Mutating a minibinder against Pandoraea LysC

The target is the Rz1-like lysis system protein LysC from Pandoraea, and the binder has 91 residues. Every structure and binding outcome here is computed, and none has been measured.

Target sequence: MRTGLGLTLLSLTLYLTACSVTPLIPPTDLLADCTHAPAPTARTNGALAGAVQAERAALDRCNADKAALRAYYNVE

Starting design: SPDDYEMSEEEIAETLAEAEEVEAEEVLEAAAEVAEQVAALPDNDGKDPSTIMLYSVWGSARKAAKAHSGEESKKLPLLLLVKNMRKILNP

The two are predicted to dock like this:
């Protein structure tokens, strides 16, 4: 009985990351359009406050994605 | 206080110009303050006039942002919310 099957799986996973990304095409999640918050789930002050907070989070993520794009291309 | 709060094209254009001058951090902070003020209001099953108006402002700001925003003005919906909700909260 020979046990050669298990030894190659670990080394292959380590080499898959280096050649997939080019400086011309950034990761696709950085290219996605900035999203907006969904409508509030109820017509209450609490749900409406949550919708405003969700819109804040959407803007914050949009800015973070743009900052990551600048870093990806080594631009300030 | 109707359900269909409408923002004029003139207000939207002024807010777009303002968004270019205001830093995102300032808009984010102002919106957090507005959200806290809204959350602090009593909930009477959504029937208070202020709640109805605030809900209409949210819907109108989103509609205006979708209709008039370029990709460059990501601050527009939040800034519209802040400006118009403040009018309702502090008349």
């Amino acid at each position: 009985m020979r046990t050669g099957l298990g030894l190659t799986l670990l080394s292959l996973t380590l080499y898959l990351t280096a050649c997939s990304v080019t400086p011309l095409i950034p990761p696709t999640d950085l290219l996605a359009d900035c999203t907006h918050a969904p409508a509030p789930t109820a017509r209450t002050n609490g749900a409406l406050a949550g919708a405003v907070q969700a819109e804040r989070a959407a803007l914050d993520r949009c800015n973070a994605d743009k900052a990551a794009l600048r870093a990806y291309y080594n631009v300030e | 206080s109707p359900d269909d709060y409408e923002m004029s094209e003139e207000e939207i254009a002024e807010t777009l110009a303002e968004a270019e001058e205001v830093e995102a951090e300032e808009v984010l902070e102002a919106a957090a303050e507005v959200a806290e003020q809204v959350a602090a209001l009593p909930d009477n099953d959504g029937k208070d006039p202020s709640t109805i108006m605030l809900y209409s402002v949210w819907g109108s700001a989103r509609k205006a942002a979708k209709a008039h925003s370029g990709e460059e003005s990501k601050k527009l919906p939040l800034l519209l919310l802040v400006k118009n909700m403040r009018k309702i909260l502090n008349p």

The binder meets a target loop and the helix that follows it. Its helix 2 lies along the target helix, with Leu28, Ala31 and Ala32 around target Arg56. Binder residues 41–43 and Thr51 hydrogen-bond to target Asn45. From helix 3, Tyr55 and Trp58 rest against the loop around target Pro40, while helix 4 covers target His36, Glu55 and Leu59. All mutations are in the binder.

Mutant 1. Relative to the starting design, the binder with L28W, A31E, A32D and W58Y is predicted to bind far worse. No reliable pose emerges. Acids beside target Arg56 might look attractive, but they replace closely fitting alanines while Trp28 adds bulk, so crowding is plausible. Tyr58 also offers the target loop a smaller ring.

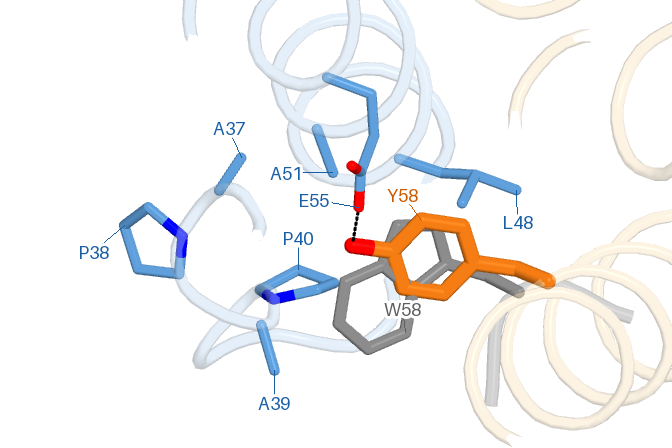
W58Y near target Pro38, Ala39, Pro40 and Ala51, with the old side chain gray, the new one orange and target residues blue. Each close-up shows one of several predicted models, with close polar atoms joined by dashes; the discussion ignores those that don't recur across predictions.

Mutant 2. With A35D and A39G, predicted binding deteriorates sharply. The complex cannot be modelled with confidence. Binder Ala35 sits against target Val52 and Gln53, where aspartate would probably bury a charge, and glycine may loosen helix 2.

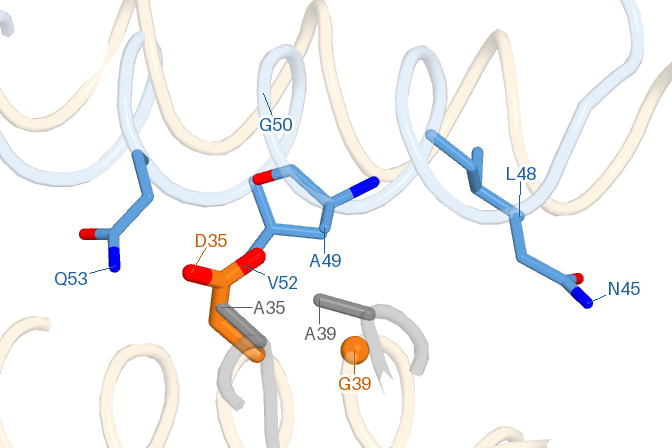
A35D and A39G, laid onto the earlier pose, near target Ala49, Val52 and Gln53.

Mutant 3. The mutations A35W, D43E, K74Y and M85F make the computed hold much looser. The pose is uncertain. Aromatic rings may not fit where binder Ala35 and Met85 meet target Val52, or where Lys74 meets target Cys34 and Cys62. The longer Glu43 could also disturb the bonds to target Asn45.

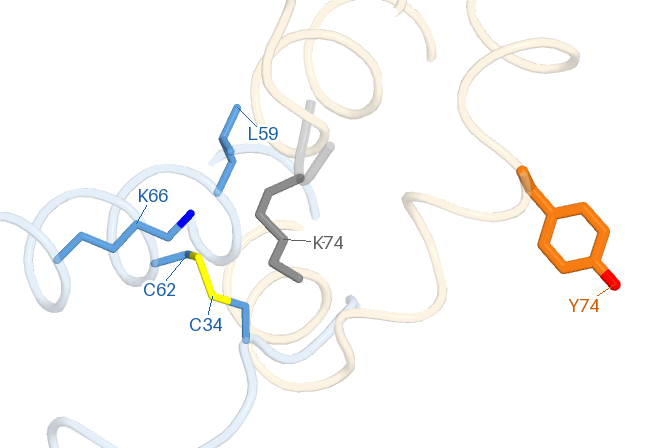
K74Y, laid onto the earlier pose, near target Cys34, Leu59 and Cys62.

Mutant 4. Following D43E, K74H, L78E and L81E, the binder is expected to bind much more weakly. It finds no dependable placement. Binder Leu78 normally lies against target Glu55, Arg56 and Leu59, so glutamate there plausibly trades nonpolar contact for repulsion from Glu55. Binder Leu81 has no steady target contact, and a charge there might instead upset the fold.

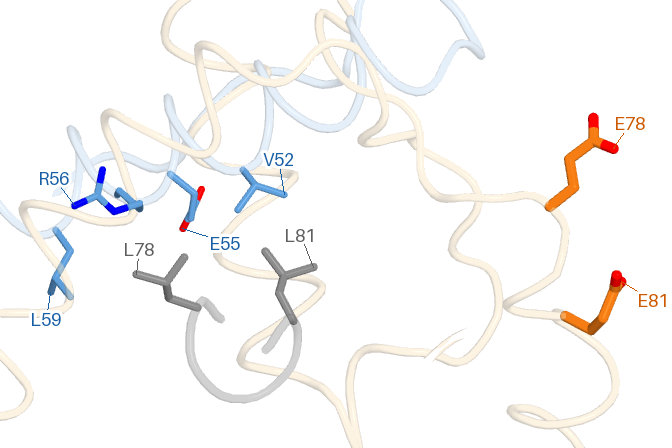
L78E and L81E, laid onto the earlier pose, near target Glu55, Arg56 and Leu59.

Mutant 5. V38A and T51L yield a binder predicted to grip less firmly. Binder Val38 touches target Asn45, Leu48 and Ala49, but alanine reaches only Ala49. Leucine lacks the hydroxyl of Thr51 and loses its hydrogen bond to target Asn45. New bonds from binder Tyr55 to the target backbone apparently do not compensate.

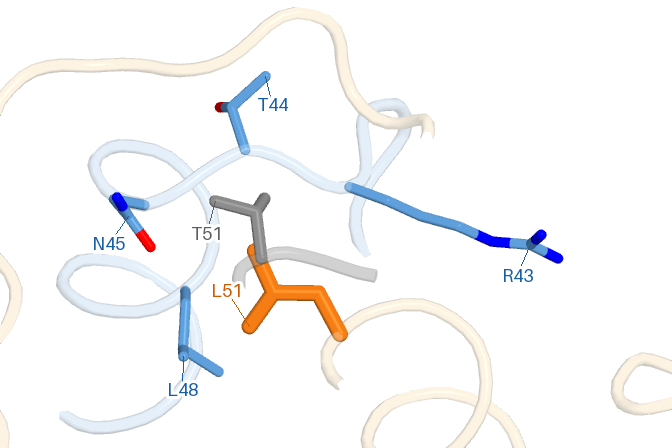
T51L near target Arg43, Thr44 and Asn45.

Mutant 6. For T51H, Y55W, W58V and L78I, predicted affinity declines. Binder His51 keeps the bond to target Asn45, and Trp55 adds contact with target Leu48. However, the small Val58, though it touches target Pro40 and Leu48, gives up Pro38, Ala39 and Ala51, and binder Ile78 misses target Leu59. These losses may outweigh the gains.

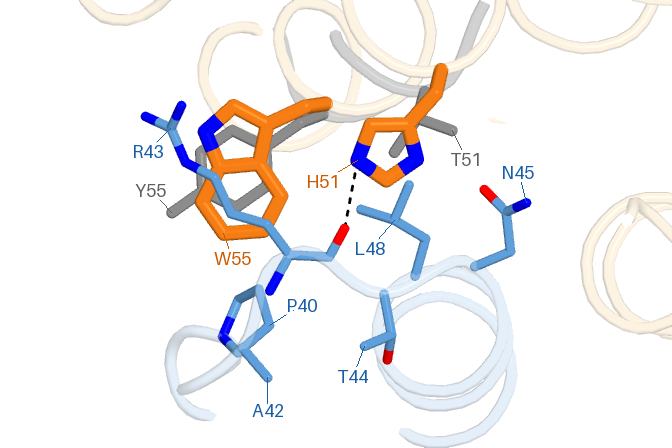
T51H and Y55W near target Pro40, Arg43, Asn45 and Leu48.

Mutant 7. Relative to the best design so far, still the starting one, the binder with L54A and E71L is predicted to bind worse. Both positions gain contact, binder Ala54 with target Leu48 and binder Leu71 with target Asn63 and Lys66. Elsewhere, binder Leu41 and Pro42 lose interactions with target Asn45, which suggests that the local gains come with an unfavorable shift.

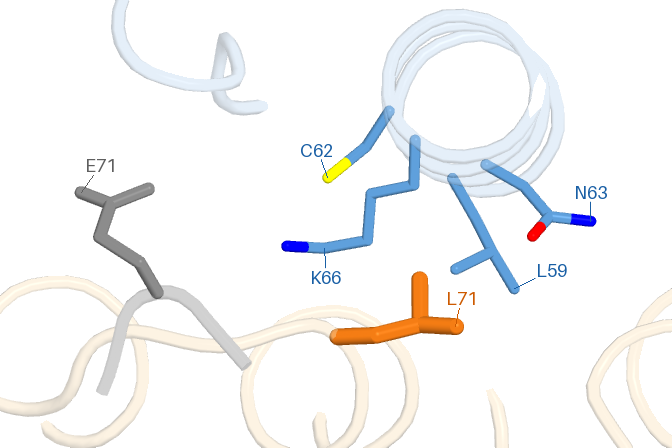
E71L near target Asn63 and Lys66, with the old binder laid onto the new pose.

Mutant 8. With P42F and T51S, modelled binding deteriorates greatly. No trustworthy pose results. Both original residues hydrogen-bond to target Asn45, Pro42 through its backbone. Removing proline may relax the binder loop, while serine keeps a hydroxyl but loses threonine's methyl group.

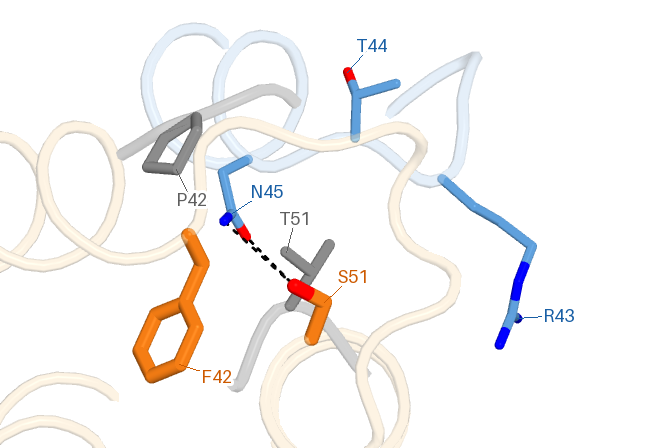
T51S and P42F near target Arg43, Thr44 and Asn45.

Mutant 9. The mutations A31V and P42W make the predicted hold far looser. Placement is again uncertain. A second aromatic replacement for binder Pro42 is consistent with proline shaping the loop, but valine, branched and less suited to helices, could also be responsible beside target Arg56.

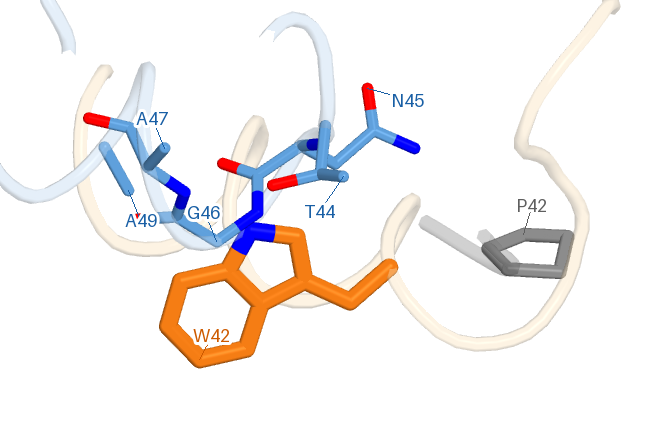
P42W, laid onto the earlier pose, near target Thr44, Asn45 and Gly46.

Mutant 10. Following L54Y, Y55D, K74W and K75I, the binder is expected to bind much more weakly. There is no credible pose to inspect. Asp55 removes the ring lying against target Pro40 and Arg43, and binder residues 54, 74 and 75 become bulkier or branched. Any of these could contribute.

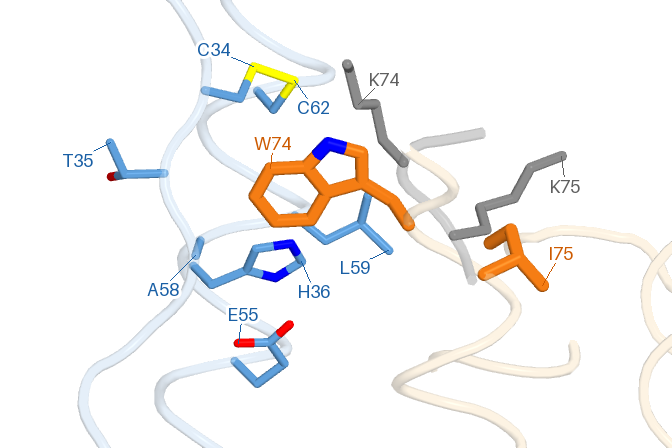
K74W and K75I near target Cys34, His36, Leu59 and Cys62.

Mutant 11. L28V, A31P, K75R and M85I yield a binder predicted to grip far less firmly. Its position is unresolved. Proline is the natural suspect, since it would interrupt helix 2 right beside target Arg56, but it is not tested alone.

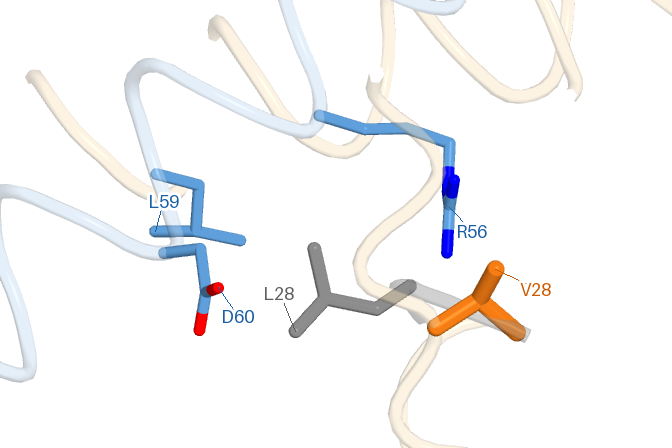
L28V, laid onto the earlier pose, near target Arg56, Leu59 and Asp60.

Mutant 12. For K74M and P77M, predicted affinity improves. Where lysine touches target Cys34 and Cys62, methionine also reaches Thr35, His36, Ala58 and Leu59. A flexible, uncharged chain seems to suit this largely nonpolar pocket. Binder Met77 keeps proline's contacts with target His36 and Glu55 and may steady helix 4. Binder Ala24 and Val27 also meet target Leu59. Both mutations carry forward in the new best design so far.

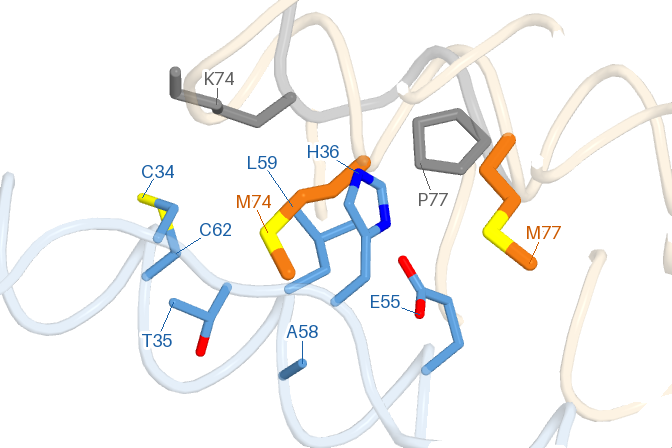
K74M and P77M near target Cys34, His36, Glu55, Leu59 and Cys62.

Mutant 13. Relative to that design, the binder with E29N and A39I is computed to bind about the same. Binder residue 29 loses a glancing contact with target Arg56, and Ile39 settles against target Ala49. Both positions appear peripheral, and neither mutation is kept.

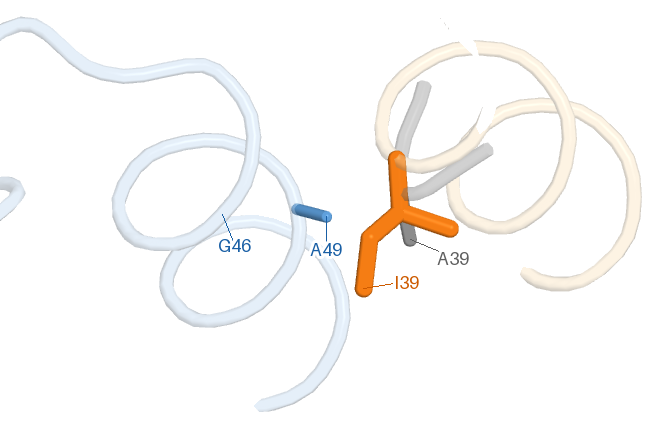
A39I near target Gly46 and Ala49.

Mutant 14. With L28V and M77Q, predicted binding is essentially unchanged. Valine still touches target Arg56, Leu59 and Asp60, though the backbone bond to Arg56 is lost. Binder Gln77 hydrogen-bonds to target His36, so this position apparently accepts a polar chain. Neither mutation is kept.

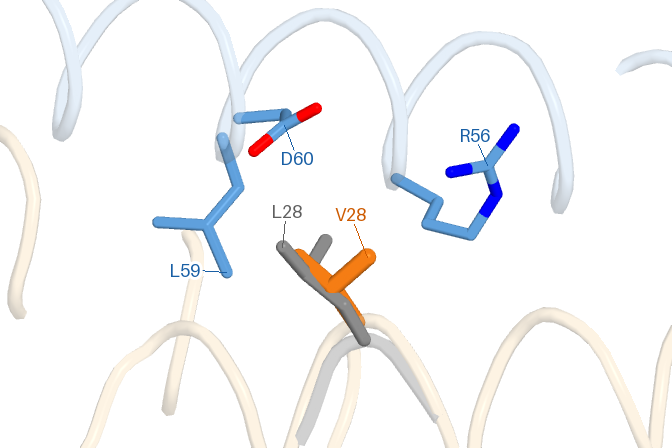
L28V near target Arg56, Leu59 and Asp60.

Mutant 15. The mutations L28N, A39V, D43E and L78F make the computed hold much looser. Binder Asn28 hydrogen-bonds to target Arg56 and Asp60, and Phe78 keeps leucine's partners. Yet Glu43 lets go of target Asn45, and binder Ala32 and Ala35 leave the target helix. The larger Phe78 may wedge the helices apart.

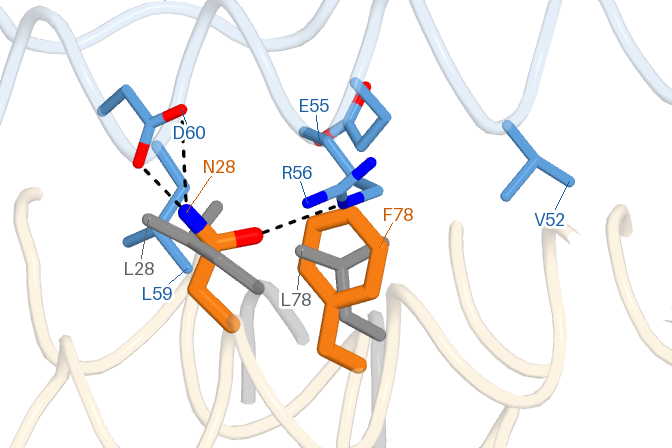
L78F and L28N near target Glu55, Arg56, Leu59 and Asp60.

Mutant 16. Following L28E, V38L, Y55W and E71S, the binder is predicted to bind more strongly. Trp55 keeps tyrosine's contacts with target Pro40 and Arg43, adds Ala47, Leu48 and Ala51, and hydrogen-bonds to the backbone of Arg43 and Thr44. It looks the likeliest contributor, though mutant 6, which lacks binder Trp58, shows that it guarantees nothing. Binder Leu38 still meets target Leu48 and Ala49. Ser71 replaces a salt bridge to target Lys66 with a hydrogen bond, and Glu28 sits near the like charge of target Asp60, so some mutations may be merely tolerated. All four carry forward.

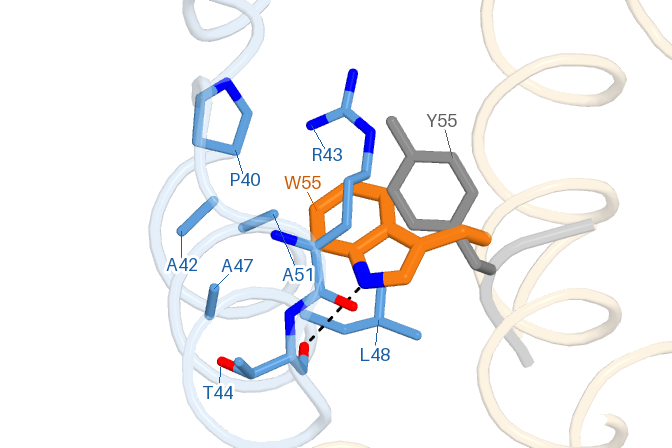
Y55W near target Pro40, Arg43, Thr44, Leu48 and Ala51.

Mutant 17. W58F, R62K, K66A and M74E yield a binder expected to grip far less firmly than the best design so far. Binder Glu74 hydrogen-bonds to target His36 but abandons much of the pocket and approaches the like charge of target Glu55. Phe58 slips off target Ala39 and Pro40, and binder Ala66 loses target His36, although Lys62 keeps the bond to the target Ala37 backbone. Lost nonpolar contact and repulsion plausibly combine.

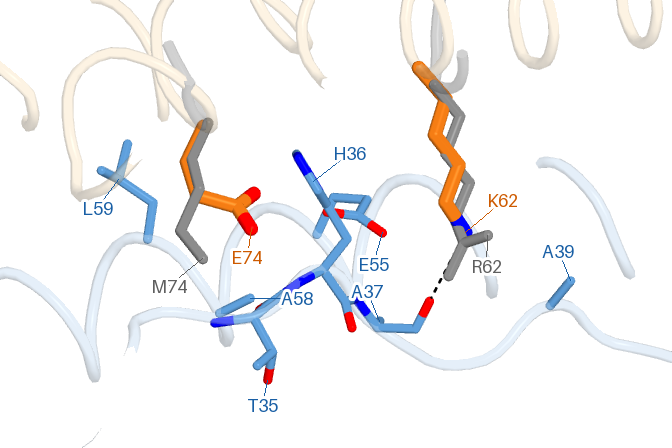
M74E and R62K near target His36, Ala37, Glu55 and Leu59.

The best design overall is mutant 16, carrying L28E, V38L, Y55W, E71S, K74M and P77M. It is predicted to bind far better than the start, with a confidently modelled interface.

Final design: SPDDYEMSEEEIAETLAEAEEVEAEEVEEAAAEVAEQLAALPDNDGKDPSTIMLWSVWGSARKAAKAHSGSESMKLMLLLLVKNMRKILNP

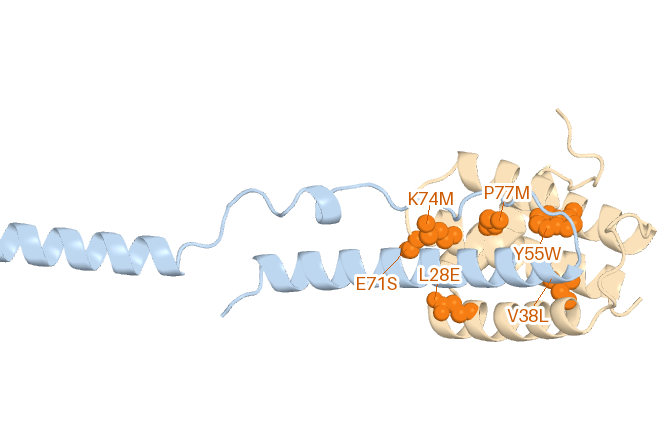
The final complex, with the target pale blue, the binder pale orange and side chains that differ from the start as orange spheres.

Because mutations come in groups, each preference is an inference. The predictions favor tryptophans at binder positions 55 and 58 against target Pro40, Leu48 and Ala51, and methionine at 74 between target Cys34, His36 and Leu59. They favor binder alanines at 31, 32 and 35 along the target helix, valine or leucine at 38, and leucine at 78. Around target Asn45, they favor keeping binder Pro42, Asp43 and Thr51 with their hydrogen bonds. Binder positions 28, 29, 39 and 77 allow some variety. The predictions disfavor bulk, charge or proline in place of the three interface alanines, acids at binder 74 or 78 near target Glu55, smaller side chains at 55 or 58, and changes that disturb the binder loop beside target Asn45.